The target is an ArsR-family transcriptional regulator from Nitrolancea hollandica; the sequence shown may be one domain of it. The binder is a nanobody, and each chain is numbered straight through from its first residue.

Target sequence: MLADPLRMELIHQLSTESRTMRELVEATGQPPTRIRKHLSVLRQSGLVLMAQRDSETCYTLASPRVRDAYTVVRDLLLDRLTRYGALASVEEAADII

Starting nanobody, the first baseline: QVQLVESGGGLVQAGGSLRLSCAASGISIRGTIIAWYRQDPGKQRALVARILSADRIEYDDSVKGRFTISRDNAKNTVHLQMNSLKPEDTAVYYCNAATLFLMRNYWGQGTQVTVSS

Modelled complex:
């Protein structure tokens, strides 16, 4: 579930603020049909909700607990990047994990 | 579409300062890893400075204490403050934004920095 790169990126983008489908397309570079598929999985799992923002549908993480759990995982990944100092990209850090 | 537009490069004497700016559109920099790279003739681009998160900033050893990377989320802009410039800092500098998990990278056109002795 959380191992899919697009699904992880969607959780990441939603961890900072709610986002519309348009904003998620721009952030990920993925087509709406693919994003919608992964959002459906996240909603069925109780990790993501749909909401309204200024009369527009948006997506958000379901609770502060979901955001906190993601933040721990993100921080562990980023600690590896900063610890080595010589890592050139996120791809290199992801390979270590 | 994502665009990164750099500015602020130029010619400066050793010991001087420059401030590079990178205006982003089509992507929120708040959700990306933001970096500055440099490229010397005939070489691959090399990391100069990177913001991984609000609290996690990396610098190449050669620029620590002299360069400062920062971002302005409200203006969707990234900066590189370059102080105490040396002739070896001469290079083309590129702004880079990357998604955290998807390995998608966006690059600016580059801006020339030339430091004369």
């Amino acid at each position: 579930m959380l191992a899919d790169p697009l699904r992880m990126e969607l959780i990441h983008q939603l961890s900072t603020e709610s986002r519309t489908m348009r904003e998620l397309v721009e952030a990920t570079g993925q087509p709406p049909t693919r994003i919608r598929k992964h959002l459906s999985v996240l909603r069925q799992s109780g990790l993501v909700l749909m909401a309204q923002r200024d009369s527009e549908t948006c997506y958000t993480l379901a609770s502060p607990r979901v955001r906190d759990a993601y933040t721990v995982v993100r921080d562990l990944l980023l600690d590896r990047l900063t610890r080595y100092g010589a890592l050139a990209s996120v791809e290199e850090a992801a390979d270590i994990i | 579409q994502v665009q990164l537009v750099e500015s602020g490069g130029g010619l400066v004497q050793a010991g001087g300062s420059l401030r590079l700016s990178c205006a982003a559109s089509g992507i929120s920099i708040r959700g990306t890893i933001i970096a500055w790279y440099r490229q010397d003739p005939g070489k691959q681009r090399a990391l100069v400075a990177r913001i991984l998160s609000a609290d996690r900033i990396e610098y190449d050893d050669s620029v620590k204490g002299r360069f400062t990377i920062s971002r302005d989320n409200a203006k969707n802009t990234v900066h590189l403050q370059m102080n105490s410039l040396k002739p070896e800092d001469t290079a083309v500098y590129y702004c880079n934004a990357a998604t955290l998990f998807l390995m998608r990278n966006y690059w600016g056109q580059g801006t020339q920095v030339t430091v004369s002795s």

Every structure and every verdict on binding here comes from computation, not from measurement.

## Step 1: L100R with F101Y

Two neighbors in the binder's CDR3 loop change together. Could you give me your best estimate of whether L100R plus F101Y strengthens, weakens or preserves binding to the target?

Result: Weakens, by this estimate, so the baseline stays as it is. In the baseline, the binder's Leu100 rests against the target's His12 and Val90, while Phe101 fills a patch made by Pro5, Met8, Glu9, His12, Tyr70 and Leu77. Both also hydrogen-bond to Glu9 through their backbones. The model finds no dependable placement for the variant, so its new contacts can't be read. Perhaps a charged Arg suits Leu100's largely greasy spot poorly, but the pair can't be separated.

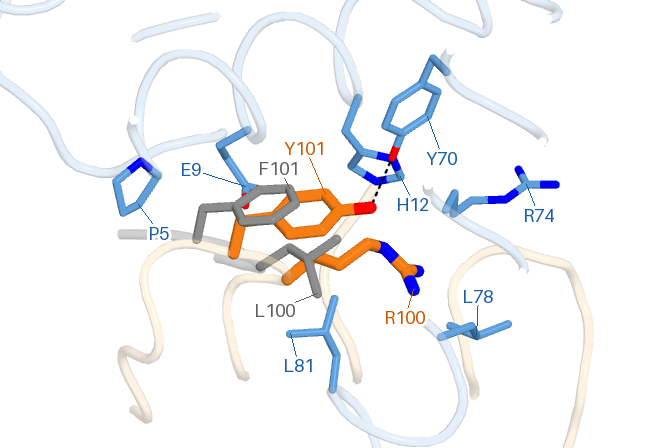
Close-up of L100R and F101Y, with old side chains in gray, new ones in orange and the target's residues, including Glu9, His12 and Tyr70, in blue. Only one of the repeated predictions is pictured each time, with dashes for its possible hydrogen bonds; the text follows the consensus of the predictions, so the two can differ.

## Step 2: T99I with F101Y

F101Y returns with a different CDR3 partner. Does T99I plus F101Y weaken or strengthen binding to the target?

Result: It weakens binding, the prediction says, and the baseline is unchanged. Binder Thr99 starts out against the target's Glu9, next to the patch that Phe101 covers. Ile is greasier than Thr and has no hydroxyl, which may suit a spot beside an acidic residue less well. Again the predicted pose is unreliable, and again two mutations share the blame. Tyr101 has now appeared twice, never alone.

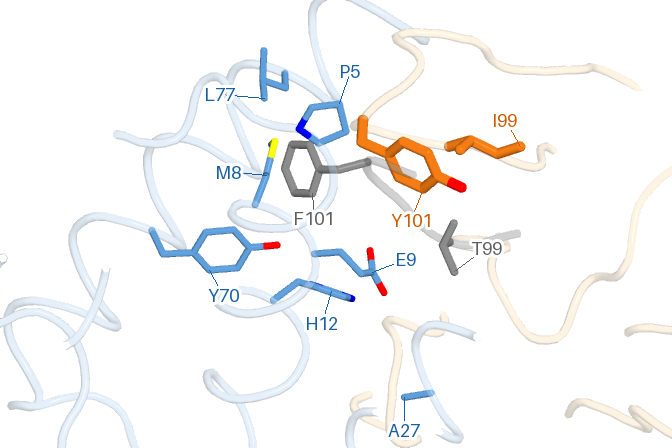
Close-up of T99I and F101Y near the target's Glu9, His12, Ala27 and Tyr70.

## Step 3: G26R with R56H

Now to the other loops: position 26 is in CDR1, position 56 in CDR2. Judge the G26R plus R56H variant: does binding to the target drop?

Result: No, it holds about steady in the prediction, and without a gain the baseline is kept. Arg56 begins with salt bridges to the target's Asp75 and Asp79, a side-chain hydrogen bond to the backbone of Asp75, and packing on Leu78. His56 keeps only packing, on Leu78 and Asp79. Meanwhile Arg26 forms a salt bridge with the target's Glu26, though it also sits near the like-charged Arg22. One plausible reading is that a charge pair gained in CDR1 offsets those lost in CDR2.

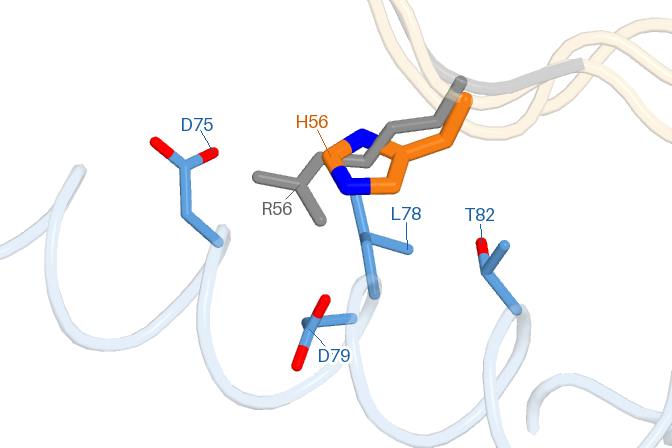
Close-up of R56H beside the target's Asp75, Leu78, Asp79 and Thr82.

## Step 4: G31S with R56N

Position 56 changes again, this time with CDR1's Gly31. Assuming the G31S plus R56N variant were built, would it beat the baseline at binding the target?

Result: Probably not; it is predicted to fall short, and the baseline stands. Gly31 uses its backbone to hydrogen-bond with the target's His12 and Gln13, and Arg56 pairs with Asp75 and Asp79. Asn is neutral, so it can't form those salt bridges, which may be part of the loss. The variant has no trustworthy pose, and Ser31's share remains unknown.

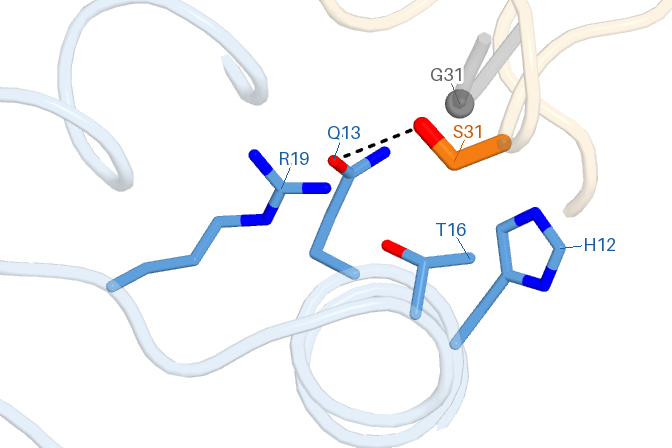
Close-up of G31S near the target's His12, Gln13, Thr16 and Arg19.

## Step 5: F101I

Here is a single mutation at the center of CDR3. Does F101I render the binder less effective at binding the target?

Result: Yes, less effective, according to the prediction, and the baseline keeps its Phe. That ring touches six target residues, from Pro5 and Met8 across to Tyr70 and Leu77. Ile is greasy too, but smaller and not aromatic, so it probably covers less of the patch. The model can't place the variant with confidence, so this rests on what Phe101 did before.

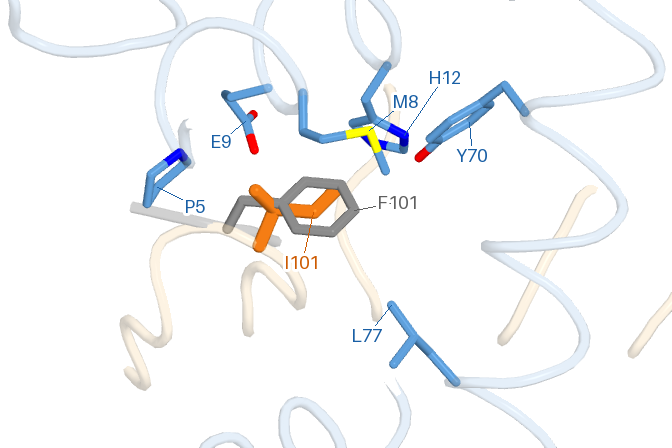
Close-up of F101I among the target's Pro5, Met8, His12, Tyr70 and Leu77.

## Step 6: F101W

Same position, larger aromatic. Would F101W strengthen how the binder grips the target?

Result: Yes, it is predicted to strengthen binding, and Trp101 joins the baseline. It keeps the backbone hydrogen bond to the target's Glu9 and the packing on Met8, Glu9, His12 and Leu77. It gives up packing on Pro5, reaches Arg74, and turns its contact with Tyr70 into a hydrogen bond. The likely advantage is a broad aromatic surface that also carries a polar NH, which Phe lacks.

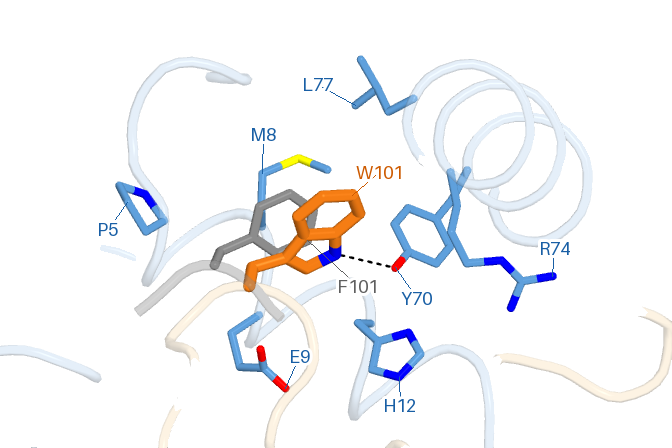
Close-up of F101W with the target's Glu9, His12, Tyr70, Arg74 and Leu77.

## Step 7: R56K with L102F

One mutation is in CDR2, the other in CDR3. Could you give me your best estimate of whether R56K plus L102F strengthens, weakens or preserves binding to the target?

Result: Weakens, by this estimate, and by a wide margin; the baseline holds. Lys keeps Arg's positive charge, so charge alone doesn't account for the fall. Leu102 packs on the target's Pro5, Leu6, Glu9 and Thr28, and the bulkier Phe may not fit there. With no reliable pose and two mutations, that is only a suspicion.

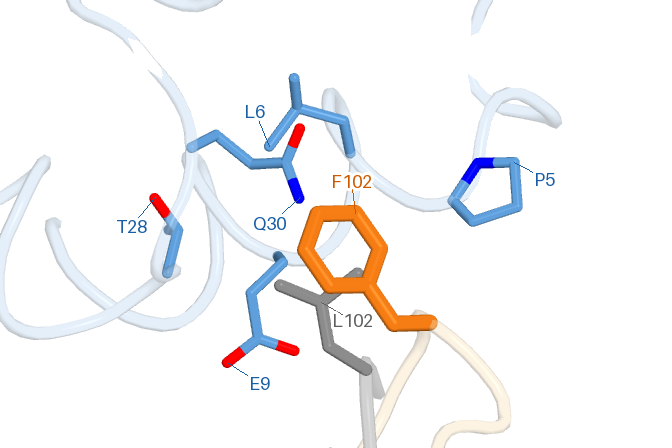
Close-up of L102F by the target's Pro5, Leu6, Glu9 and Thr28.

## Step 8: W101N with Y106H

Two aromatic residues of CDR3 are replaced at once. Does W101N plus Y106H weaken or strengthen binding to the target?

Result: It weakens binding severely in the prediction, and Trp101 stays in the baseline. Trp101 has broad contact with the target, whereas Tyr106 only grazes Glu26. Asn is small and polar, so it can't replace the aromatic surface, and that is the likelier source of trouble. Still, the two were not tested apart, and the variant's pose is unclear.

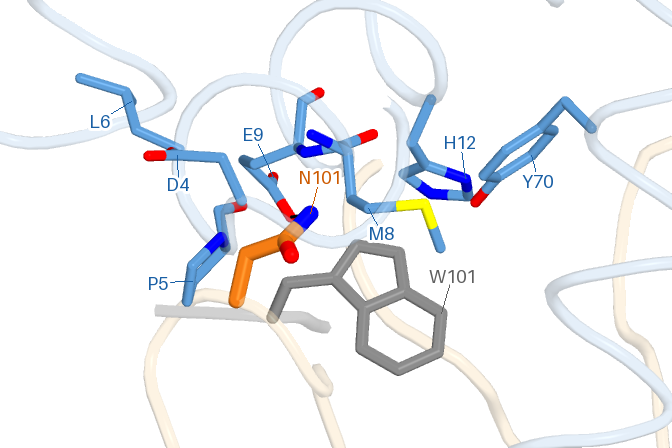
Close-up of W101N near the target's Met8, Glu9, His12 and Tyr70.

## Step 9: E58Q with M103Q

Two Gln residues arrive, one in CDR2 and one in CDR3. Judge the E58Q plus M103Q variant: does binding to the target drop?

Result: No, it climbs, by prediction, and both mutations enter the baseline. Yet little changes at the interface. Residue 58 touches the target's Thr82 only lightly before and after, adding a faint contact with Leu81, and residue 103 packs on Val90 either way. E58Q does remove a negative charge, but these contacts don't explain the gain or show which mutation brings it.

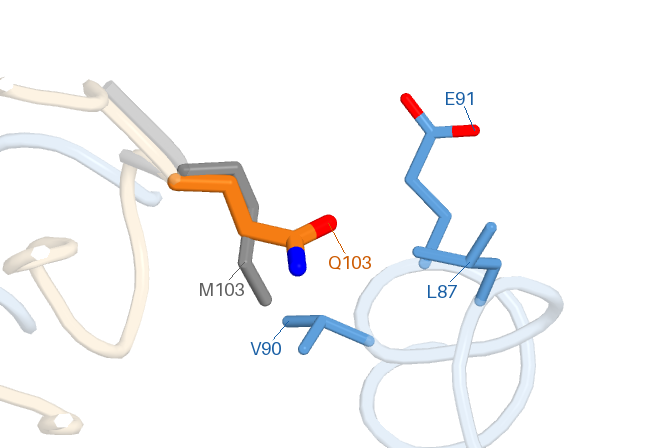
Close-up of M103Q beside the target's Leu87, Val90 and Glu91.

## Step 10: I27T with T99R

CDR1 and CDR3 change together. Assuming the I27T plus T99R variant were built, would it beat the baseline at binding the target?

Result: Probably not; it is expected to fall short, and neither mutation is kept. Arg99 does gain something: packing on the target's Ala27 and a side-chain hydrogen bond to that residue's backbone. Elsewhere, though, Leu100 and Leu102 lose their backbone hydrogen bonds to Glu9, and Gln103 leaves Val90. Perhaps the long Arg disturbs its CDR3 neighbors. Thr27 makes only slight contact, as Ile27 did.

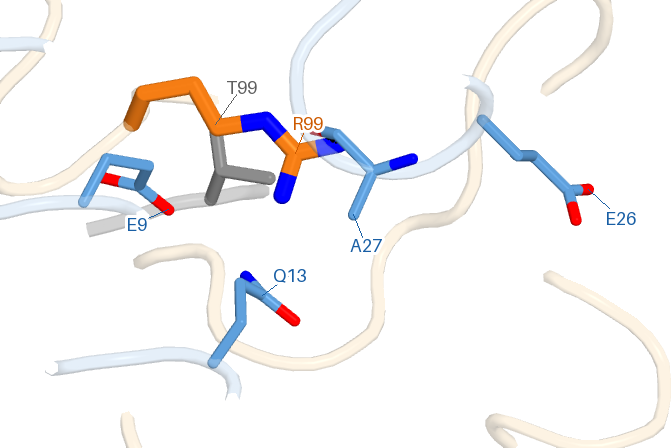
Close-up of T99R with the target's Glu9, Gln13, Glu26 and Ala27.

## Step 11: I34V

This CDR1 mutation trims a greasy side chain slightly. Does I34V render the binder less effective at binding the target?

Result: No, more effective, the prediction says, and Val34 joins the baseline. Neither Ile34 nor Val34 has a steady contact with the target. The one change noted at the interface, the binder's Arg30 coming near the target's like-charged Arg19, should hardly help. The contacts leave this gain unexplained.

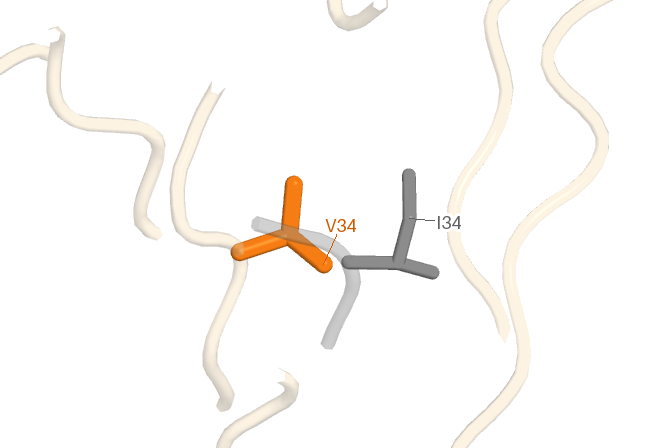
Close-up of I34V, with no target residue close enough to be drawn.

## Step 12: T32N with S53N

Two Asn residues come in, one in CDR1 and one in CDR2. Would T32N plus S53N strengthen how the binder grips the target?

Result: Yes, it is predicted to strengthen binding, and both are carried forward. Thr32 has no steady contact; Asn32 hydrogen-bonds to the target's Gln13 and to the backbone of Ala27. Gly31 regains a backbone hydrogen bond to Gln13, and Thr99 now packs on Thr28. Asn53 adds just a light touch on Arg74 to the one on Leu78. Asn32's polar amide looks the likelier contributor, though the pair is never split.

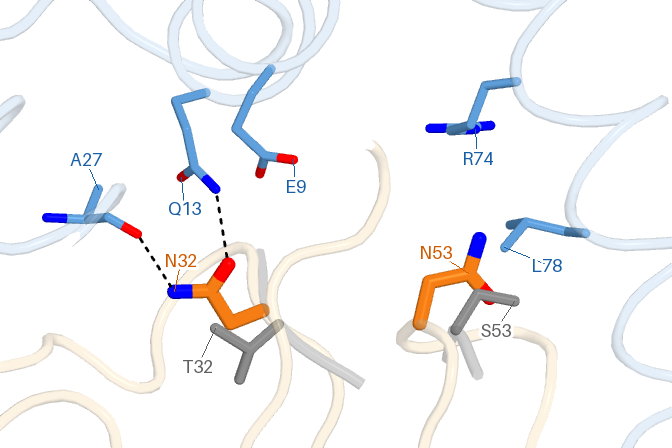
Close-up of T32N and S53N near the target's Gln13, Ala27, Arg74 and Leu78.

## Step 13: W101F

The original Phe goes back into the improved binder. Could you give me your best estimate of whether W101F strengthens, weakens or preserves binding to the target?

Result: Weakens, by this estimate, so Trp101 stays. Phe101 still packs on the target's Met8, Glu9, His12, Tyr70 and Leu77 and keeps the backbone hydrogen bond to Glu9. It loses Val73 and the hydrogen bond to Tyr70. That fits the idea that Trp's extra size and polar group both matter.

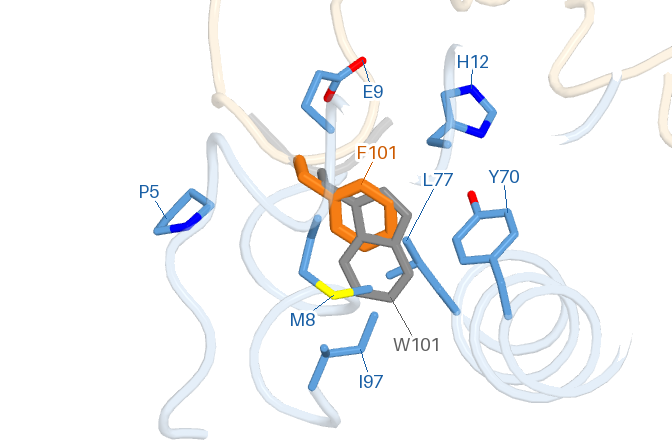
Close-up of W101F with the target's Met8, His12, Tyr70 and Leu77.

## Step 14: S28N with L102T

A CDR1 residue changes alongside CDR3's Leu102. Does S28N plus L102T weaken or strengthen binding to the target?

Result: It weakens binding by a large margin in the prediction, and the baseline is kept. Thr102 retains the backbone hydrogen bond to the target's Glu9 but no longer packs on Pro5 or Gln30, as might be expected of a smaller, more polar side chain. Asn28 loses Ser28's backbone hydrogen bond and packing at Glu26. Thr99 also loses its packing on Glu9 and Thr28. Both mutations may contribute.

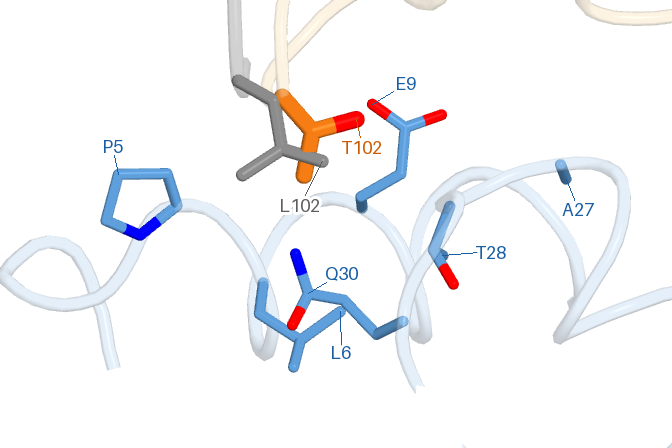
Close-up of L102T by the target's Pro5, Leu6, Glu9 and Gln30.

## Step 15: G31D with L52F

CDR1 receives a negative charge and CDR2 a ring. Judge the G31D plus L52F variant: does binding to the target drop?

Result: Yes, it drops, by prediction, and neither mutation is kept. Asp31 gains a salt bridge with the target's Arg19 and contact with Thr16, but loses the backbone hydrogen bond to Gln13. Phe52 stays on Leu78 and loses Leu81. Nearby, Ser28 lets go of Glu26, and Asn32 loses its hydrogen bond to Ala27's backbone. The new charge pair apparently doesn't repay these losses.

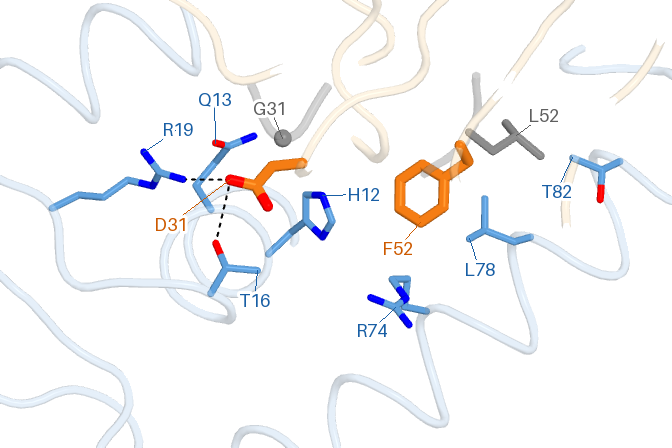
Close-up of G31D and L52F near the target's His12, Gln13, Arg19 and Leu78.

## Step 16: T99Y

Thr99 is now tested alone, against a large aromatic. Assuming the T99Y variant were built, would it beat the baseline at binding the target?

Result: Probably not; it is predicted to fall far short, and Thr99 remains. Tyr99 gains a side-chain hydrogen bond to the backbone of the target's Thr28 but gives up packing on Glu9, and Leu102 loses Gln30. The likely problem is bulk where a small side chain fits.

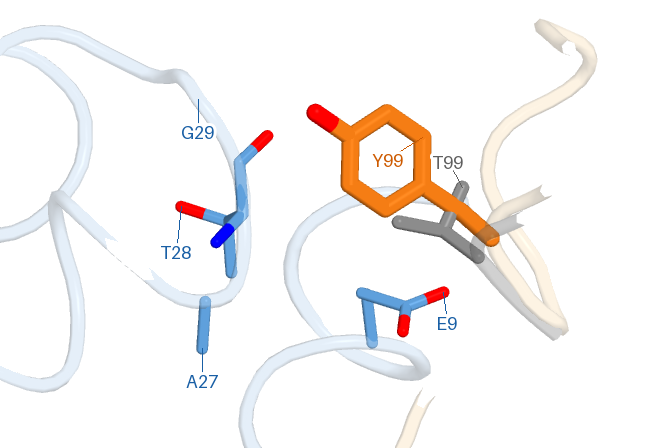
Close-up of T99Y with the target's Glu9, Ala27, Thr28 and Gly29.

## Step 17: L100I

This swap keeps the same atoms in a different arrangement. Does L100I render the binder less effective at binding the target?

Result: Yes, less effective, the prediction says, and Leu100 stays. Ile100 keeps the backbone hydrogen bond to the target's Glu9 and the packing on His12, but loses Leu77 and Leu78. Trp101 also loses His12. Since size and greasiness barely differ, side-chain shape is the probable reason.

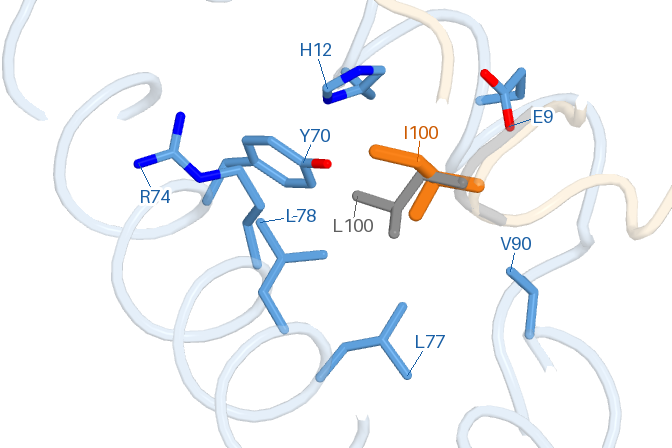
Close-up of L100I near the target's His12, Leu77, Leu78 and Val90.

## Step 18: L52N with T99R

T99R reappears, now with a CDR2 partner. Would L52N plus T99R strengthen how the binder grips the target?

Result: No, it is predicted to weaken the grip greatly, and the baseline stands. Leu52 packs on the target's Leu78 and Leu81, a greasy pair that polar Asn probably suits badly. Thr99 sits against Glu9 and Thr28. The variant has no dependable pose, so the damage can't be divided between them.

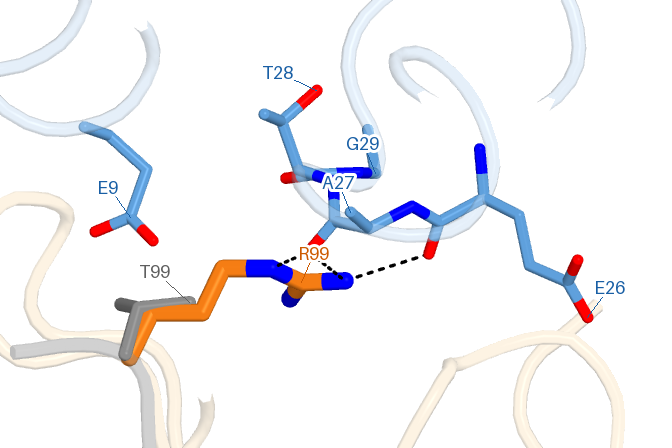
Close-up of T99R with the target's Glu9, Glu26, Ala27 and Thr28.

## Where the baseline ends up

The best design is the one from step 12, carrying F101W, E58Q, M103Q, I34V, T32N and S53N. It is predicted to bind far more strongly than the starting nanobody.

Final sequence: QVQLVESGGGLVQAGGSLRLSCAASGISIRGNIVAWYRQDPGKQRALVARILNADRIQYDDSVKGRFTISRDNAKNTVHLQMNSLKPEDTAVYYCNAATLWLQRNYWGQGTQVTVSS

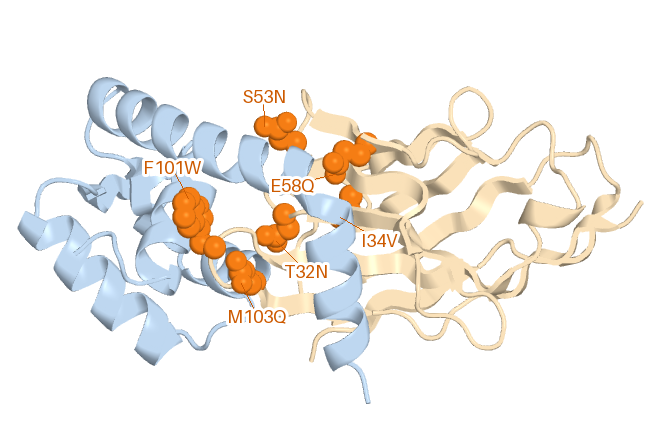
The whole final complex, with the target in pale blue, the binder in pale orange and the side chains that differ from the start as orange spheres.

## What this target wants from a binder

The predictions favor a CDR3 that lies greasy and aromatic against the target's helices. Position 101 carries the most: Trp beats Phe in both directions, Ile falls short, and Tyr and Asn fail only in company. Position 100 wants Leu, whose shape reaches Leu77 and Leu78 where Ile's does not. Position 102 also seems to want Leu, though its replacements always came with a partner. Position 99 favors small Thr; Tyr alone is much worse, and Ile and Arg appear only in losing pairs.

Around that core, polar and charged contacts help. Asn32 reaches Gln13 and Ala27's backbone, and Arg56 faces Asp75 and Asp79. No replacement for Arg56 produces a gain, though none was tried alone. Gly31 offers its backbone to His12 and Gln13, and Leu52 covers Leu78 and Leu81; keeping both looks prudent, on paired evidence only.

What should you avoid? By these predictions, bulk at position 99, loss of the aromatic at 101, and trust in a new hydrogen bond or salt bridge for its own sake: Arg99, Tyr99 and Asp31 each gain one in variants that still lose. And keep some humility, because the gains from I34V and from the E58Q and M103Q pair have no clear explanation in the contacts.